Nanobody design against a PIN-family toxin

The surface that the nanobody came to cover was mostly helical, with a few loop residues alongside, and it mixed an aromatic ring and aliphatic side chains with some polar and charged ones. It belonged to a putative toxin-antitoxin system toxin component of the PIN family, from the Terrabacteria group. All structures and effects on binding described here came from calculation, not from experiment.

Target sequence, possibly one domain of the protein: MRVVVDTNVWISGLIVRESPPGLIVSAVRQRRIEVVGSWQLATELAAVLPRPKLRCYEISAEDIRELLVLVGCDLPDVDVDVELHDPRDAPVVAAAIAGRAEAIVTGDRDLLEDEELRAWLTARGMEVISPAELLKQLSV

Starting nanobody sequence: QVQLVESGGGLVQPGRSLRLSCAASGYTYDILLMAWYRQAPGKQRELVASILIVGETKYADSVKGRFTISRDNGKNTVYLQMNSLKPEDTAVYYCNVGDGDYWGQGTQVTVSS

A model of the two together, with the target as the first chain:
Amino acid sequence: MRVVVDTNVWISGLIVRESPPGLIVSAVRQRRIEVVGSWQLATELAAVLPRPKLRCYEISAEDIRELLVLVGCDLPDVDVDVELHDPRDAPVVAAAIAGRAEAIVTGDRDLLEDEELRAWLTARGMEVISPAELLKQLSV
Amino acid sequence: QVQLVESGGGLVQPGRSLRLSCAASGYTYDILLMAWYRQAPGKQRELVASILIVGETKYADSVKGRFTISRDNGKNTVYLQMNSLKPEDTAVYYCNVGDGDYWGQGTQVTVSS
């Protein structure tokens, strides 16, 4: 299964390893999930991870490097033709289109409950699912 | 306090080369992303090249094949090797850290016959 993983899912997974995001990180390391990345998503991670509010979690340099290699790829720029409630979600949607992802994995309720965006993505063969829902799909 | 010091700008003839440097100091964490932007008169600031701590790079289409970004993680310094310079490359070049969080003062590059 090819997925784009939201930045906050990555961060939560590196902090709380026993959580659904943490189990997604483990599944990616075991190559049970194929990750679609983009330069925009990698730069977002690179900007957020050093911020003071995250330093107390002491995320290892090895984990950060591994994640940046995994997500940092240069895909063609793609215009997002749907209006987004939060323009900051455009990089996740653009990466999903450019990388032909099957799902966007997020804990963001605004994305999970956006019926217009979900309908638009479903028409293109893409779904928006939570980390817990992705794990449920993998267990079968 | 993070401070960025750019150097290497100047006036050159078309077809010549320049090498820009930016040294970052005053940080207490690994700098994950370093970049060069440029701004020509009357234009918006644009990304020229960026580099992740792991070595992955991205270039603007207008500079691919002519410019090379590199970094020395031991010195926290980013470089921009600019070959085959054109008048269109004339701009103030800015060093950037943290996706816009920190900026240098800029260094002028002028390509003129």

Residues were numbered sequentially along each chain, without an antibody numbering scheme. Each candidate was made by swapping residues in the binder's CDR loops and was compared with the parent sequence, meaning the best design up to that point. The first parent was the starting nanobody, which could not be placed on the target with confidence.

1. The swap L52I replaced a CDR2 leucine, which had no dependable target contacts, with its beta-branched isomer. Predicted affinity was lower than for the parent sequence. The candidate could not be placed reliably either, so no contact explained the drop, and the leucine stayed.

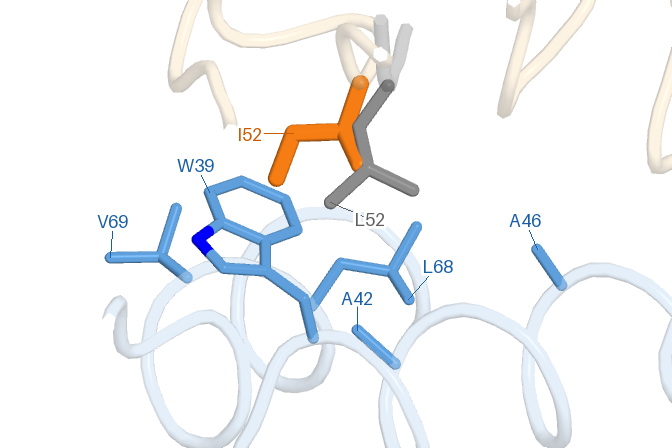
Binder swap L52I, with the old side chain in gray, the new one in orange and target residues W39, A42, A46, L68 and V69 in blue. Throughout, dashed lines are the polar contacts of just the one model drawn; the discussion ignores those that don't recur across predictions.

2. V54N put a polar amide in place of a small hydrophobic CDR2 side chain whose partners were unknown. The swap was predicted to impair binding and was dropped. The binding mode remained uncertain, so the loss of nonpolar surface was only a possible cause.

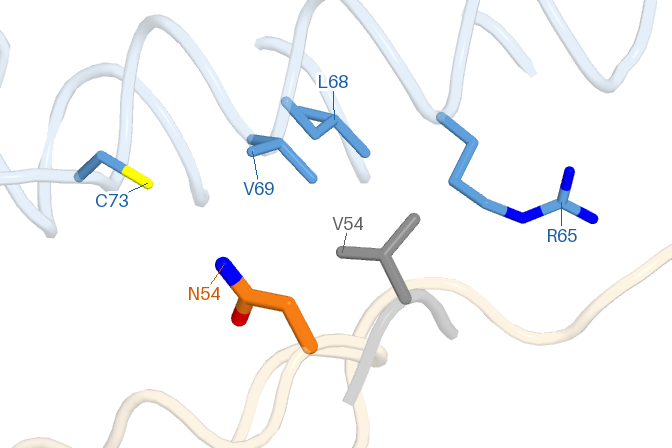
Binder swap V54N, shown with target residues R65, L68, V69 and C73.

3. D30P in CDR1 was combined with K58R in CDR2, at positions with no established contacts. This candidate scored below the parent sequence. Proline removed a charge and restricted the backbone, while arginine kept a charge on a larger head group, but without a reliable complex neither could be singled out.

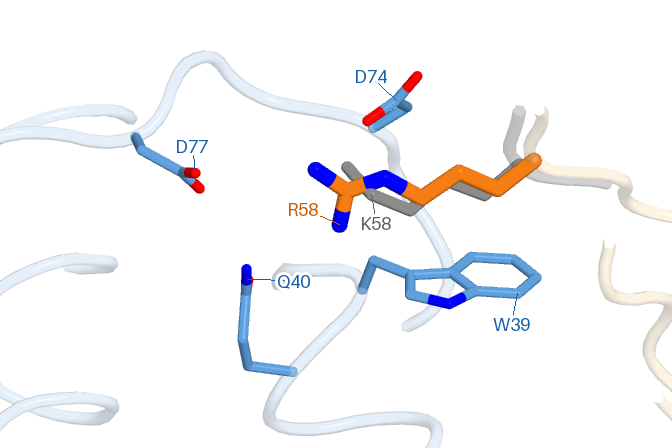
The binder's K58R swap, with target residues W39, Q40, D74 and D77.

4. I53L moved the branch point of a CDR2 side chain that had no assigned partner on the target. The result was a poorer predicted binder. Its placement was still doubtful, which left the cost of this conservative swap unexplained.

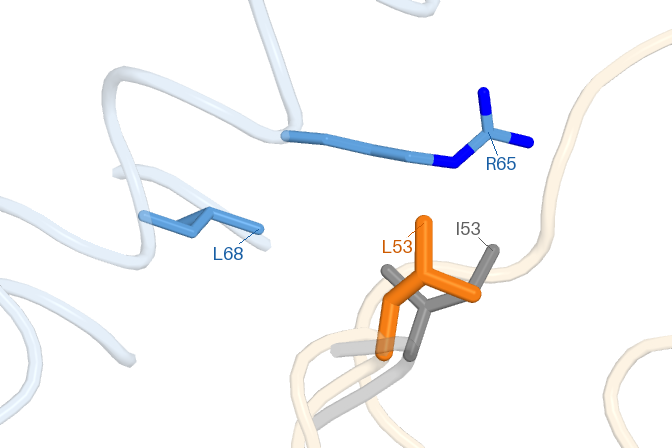
Binder swap I53L, drawn with R65 and L68 of the target.

5. D99Y exchanged a CDR3 aspartate, whose contacts were undetermined, for an aromatic residue. Predicted affinity was about the same, and the parent sequence was retained. The new tyrosine rested against target A47, but contact with so small a side chain apparently brought no net benefit.

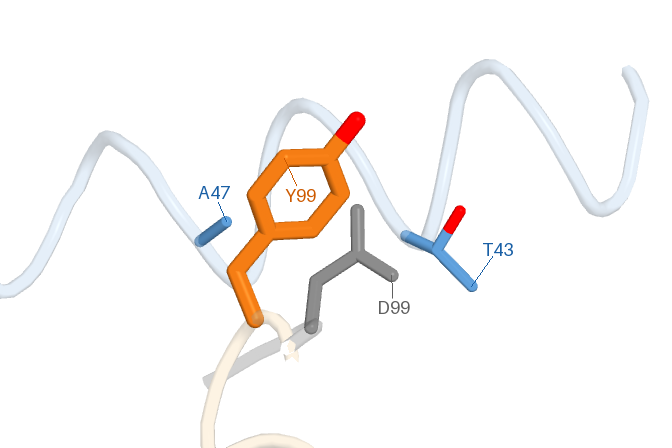
Binder swap D99Y, with target residues T43 and A47.

6. Y29A removed an aromatic ring from CDR1, and L52Y added one to CDR2. Neither original residue had a trustworthy position against the target. The pair was expected to hurt binding and was discarded. No convincing complex emerged to show which swap mattered.

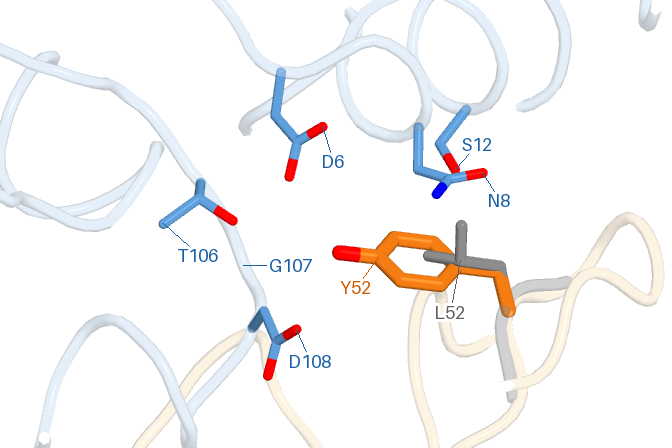
L52Y, with the old binder laid onto the new pose and target residues D6, N8, S12, T106, G107 and D108 drawn.

7. K58Y traded a flexible, positively charged CDR2 residue with no known partner for a neutral ring. The candidate scored below the parent sequence and gave no reliable contacts to interpret. Lysine had now been replaced twice without benefit, although only this candidate changed it alone.

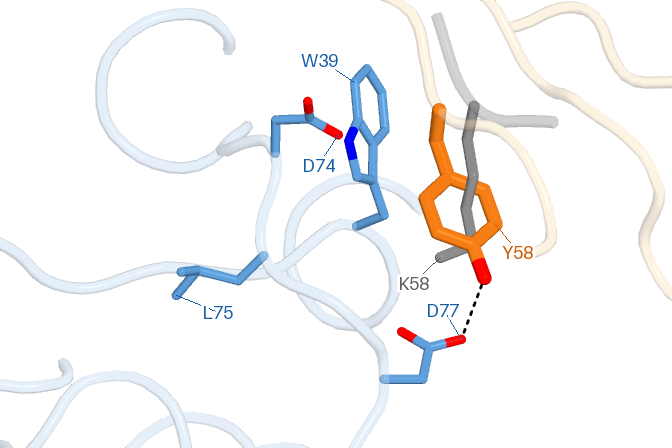
Binder swap K58Y, shown with target residues W39, D74, L75 and D77.

8. L32F enlarged a CDR1 leucine, and S50T added a methyl group to a CDR2 serine. What either old residue touched was unresolved. Together the swaps were predicted to impair binding. Extra bulk may have been unwelcome, but the modelled complex was too uncertain to show where.

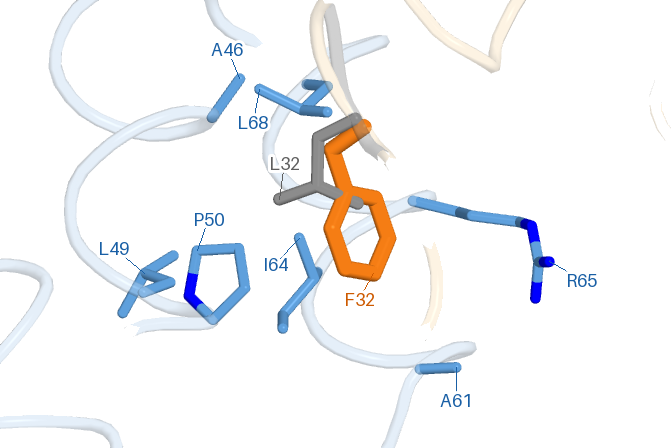
The binder's L32F swap, with target residues including A46, L49, P50, I64 and L68.

9. L32Y and K58S placed a ring in CDR1 and a short, neutral side chain in CDR2, again at positions without defined contacts. Predicted affinity was lower, and neither swap was kept. The candidate had no settled orientation on the target, so the structure offered no reason.

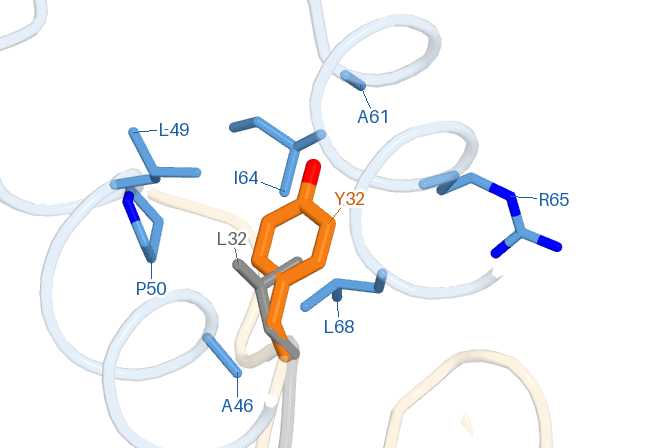
The binder's L32Y swap, with target residues including A46, L49, P50, I64 and L68.

10. T28I made CDR1 more hydrophobic and came with a repeat of I53L. Neither old residue had identifiable partners. The candidate was a poorer predicted binder than the parent sequence, which was still the starting nanobody. Its contacts remained unclear, but I53L had been unfavorable alone, so T28I was not necessarily at fault.

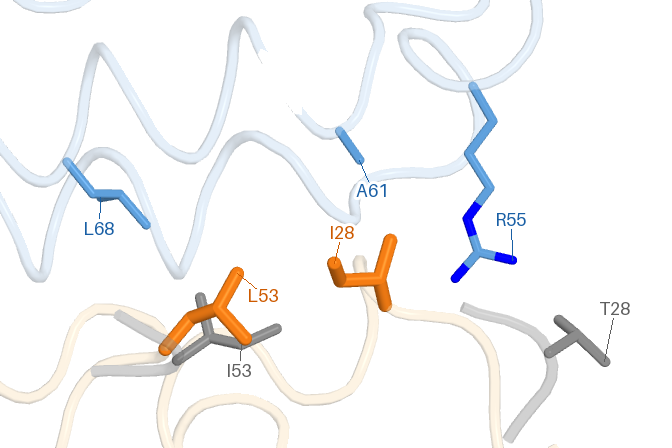
Binder swaps I53L and T28I, with target residues R55, A61 and L68.

11. E56M replaced a CDR2 glutamate, which had no dependable contacts, with an uncharged side chain of similar length. Predicted affinity was far higher, and this candidate became the parent sequence. The nanobody now took up a defined position, with its M56 lying against target W39 and G72. A flexible, nonpolar methionine probably suited the tryptophan ring and the open surface at the glycine, where a carboxylate would have shed water with little in return.

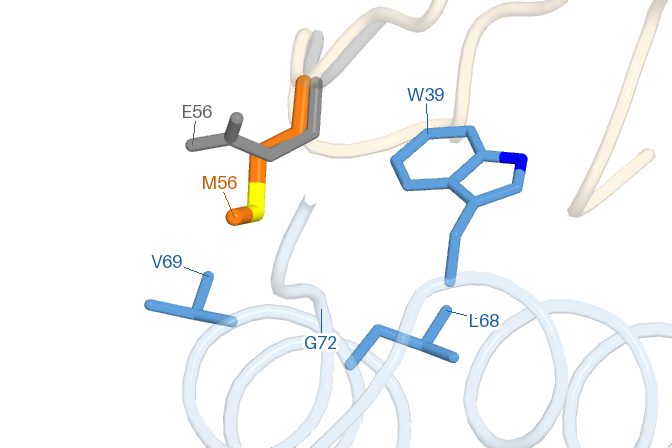
Binder swap E56M, with target residues W39, L68, V69 and G72.

12. L32F and L52V altered two leucines of the new parent sequence. Binder L32 had been nestled among target A46, P50, I64 and L68, while binder L52 had leaned on target W39. The candidate scored far below its parent and could no longer be placed with confidence. Phenylalanine may have crowded a site that fitted leucine, or valine may have been too short to reach the tryptophan. The two effects could not be separated, and both leucines stayed.

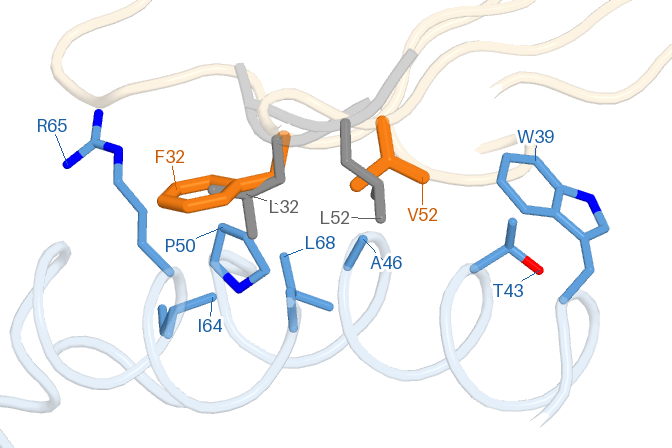
Binder swaps L32F and L52V, with target residues including W39, A46, P50, I64 and L68.

13. D30P was paired with M56I. Binder D30 had formed a salt bridge with target R65, and M56 had contacted target W39 and G72. The pair was expected to hurt binding and was not carried forward. I56 kept the methionine's partners, but P30 made no lasting contact with the target. Elsewhere, binder Y29 gained contact with target L49, and binder L32 lost target L68. The missing salt bridge and a shifted CDR1 were plausible causes, although a poorer fit of isoleucine could not be excluded.

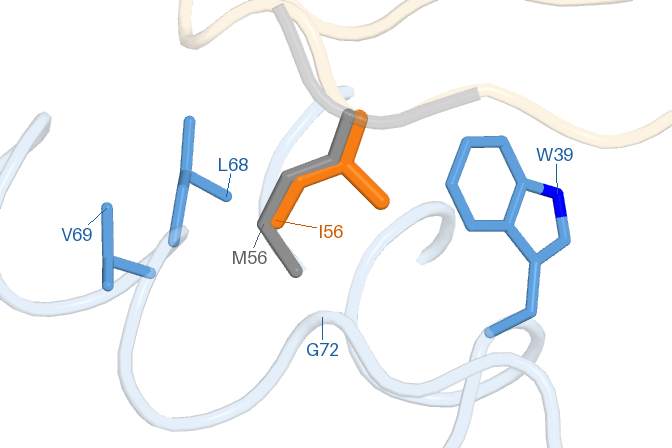
The binder's M56I swap, drawn with target residues W39, L68, V69 and G72.

14. M56G removed the binder side chain that had lain against target W39 and G72. This swap was predicted to impair binding, so methionine was kept. Glycine only grazed W39 and no longer reached G72. The result suggested that E56M had done more than remove a charge, and that the methionine's own nonpolar surface contributed.

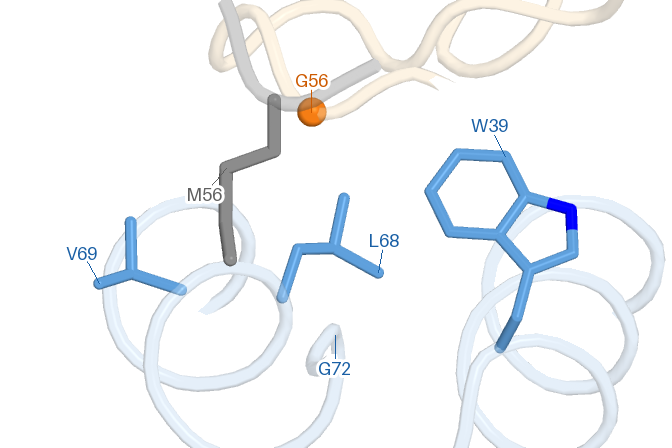
Binder swap M56G, shown with target residues W39, L68, V69 and G72.

15. G98D added a short acidic side chain at a CDR3 glycine that had only brushed target A47. The candidate was a better predicted binder and became the parent sequence, carrying E56M with it. D98 sat against target A46 and P50, and further contacts appeared between binder L33 and target A46 and between binder D99 and target T43. The new aspartate formed no salt bridge with the target, so the gain more likely came from filling space or from steadying a loop that glycine had left flexible.

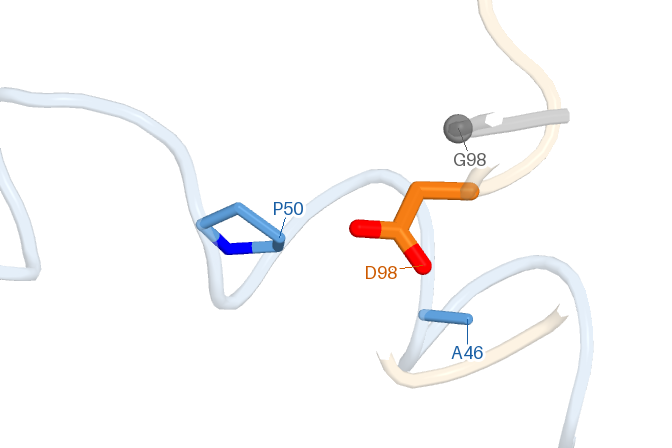
Binder swap G98D, with A46 and P50 of the target.

16. Y29E and M56T changed a binder tyrosine that had rested on target P50 and the methionine that had met target W39 and G72. Predicted affinity was far lower, and the parent sequence stood. E29 made a salt bridge with target R55, while T56 kept W39 but lost G72. A shorter, more polar residue at position 56 probably covered that patch less well, in line with the glycine result, although the glutamate may also have carried a cost. A new salt bridge was evidently no guarantee of a predicted gain.

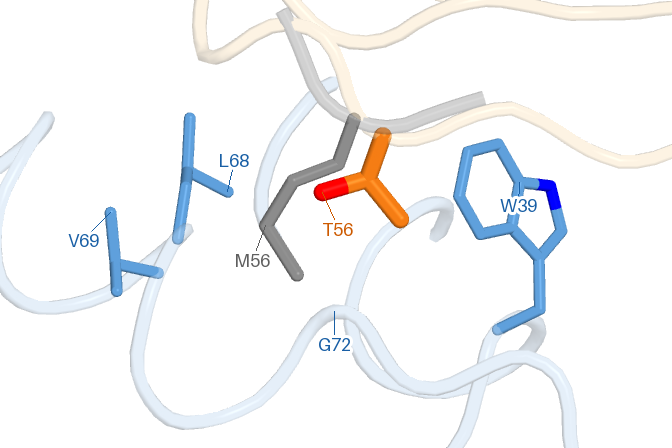
The binder's M56T swap, with target residues W39, L68, V69 and G72.

17. Y29G stripped away the binder ring that had contacted target P50. The candidate scored about level with the parent sequence and did not replace it. G29 had no persistent target contact, but neighboring T28 now touched target R55. Either the ring contributed little or the new contact made up for it. Loss of the tyrosine alone therefore seemed unlikely to explain the previous candidate's large drop.

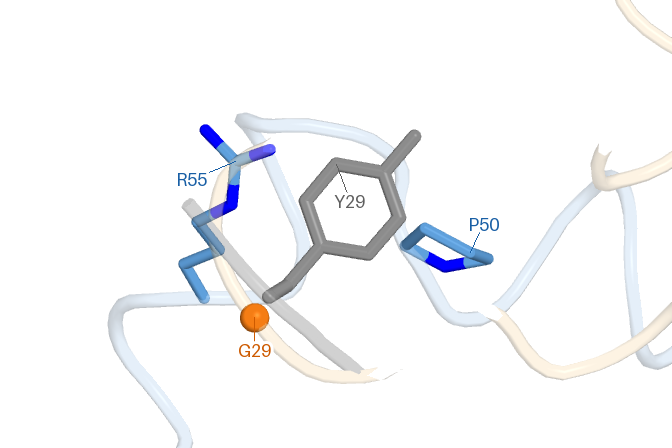
Binder swap Y29G, drawn with target residues P50 and R55.

18. L33M in CDR1 came with D99N in CDR3. Binder L33 had touched target W39, T43 and A46, and binder D99 had touched T43. The pair was predicted to improve binding, and both swaps were kept. M33 retained W39 and T43 but gave up A46, and N99 stayed against T43, so the contacts did not account for the gain. Methionine's flexibility or the removal of a negative charge beside binder D98 may have helped, but neither swap was tested alone.

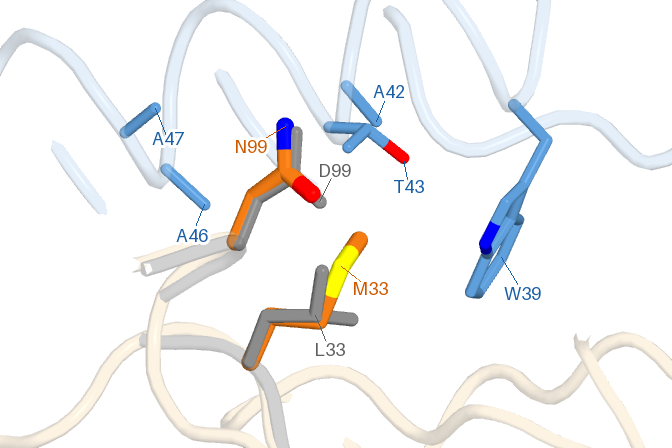
Binder swaps L33M and D99N, with target residues W39, A42, T43, A46 and A47.

Candidate 18 was the best design overall. It carried L33M, E56M, G98D and D99N, its predicted affinity was far higher than that of the starting nanobody, and its interface was modelled with confidence.

Final nanobody sequence: QVQLVESGGGLVQPGRSLRLSCAASGYTYDILMMAWYRQAPGKQRELVASILIVGMTKYADSVKGRFTISRDNGKNTVYLQMNSLKPEDTAVYYCNVDNGDYWGQGTQVTVSS

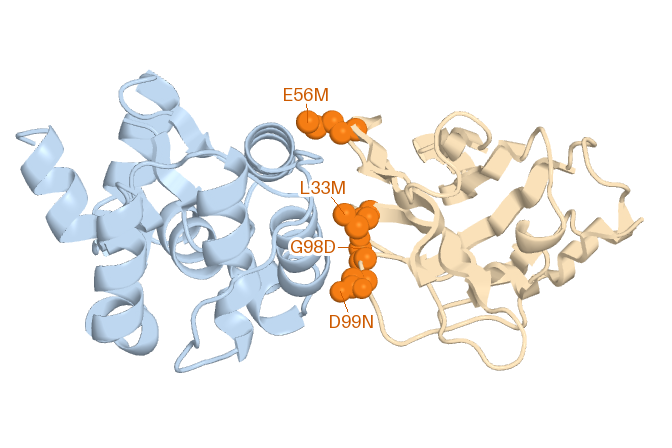
The whole final complex, with the target in pale blue, the binder in pale orange and the side chains that differ from the start as orange spheres.

Above all, the predictions favored a binder that surrounded target W39 with mostly nonpolar surface. Binder M33, S50, L52, M56 and K58 all lay against this tryptophan, and S50 also formed a hydrogen bond to it. The clearest preference was at position 56, for a long, flexible, uncharged side chain that reached target G72 as well. Methionine scored far above glutamate and above glycine, while isoleucine and threonine appeared only in unfavorable pairs.

Along the target's helices, the favored design used aliphatic side chains. Binder L32 sat among target A46, L49, P50, I64 and L68, binder I53 met R65, and binder V54 met R65, L68 and V69. Salt bridges joined binder D30 to target R65 and binder K58 to target D74. Every candidate that changed one of these binder residues, or L52, scored below its parent, although those tests either involved paired swaps or lacked a reliable complex.

In CDR3, the predictions preferred aspartate to glycine at position 98, against target A46 and P50, and favored neutral N99 against target T43 when it came together with M33. Binder position 29 was more forgiving, since it tolerated glycine. The changes to avoid were a negative charge or a missing side chain at binder position 56 and, on less direct evidence, aromatic rings at 32, proline at 30, replacement of K58, and reshaped or more polar side chains at 52 to 54.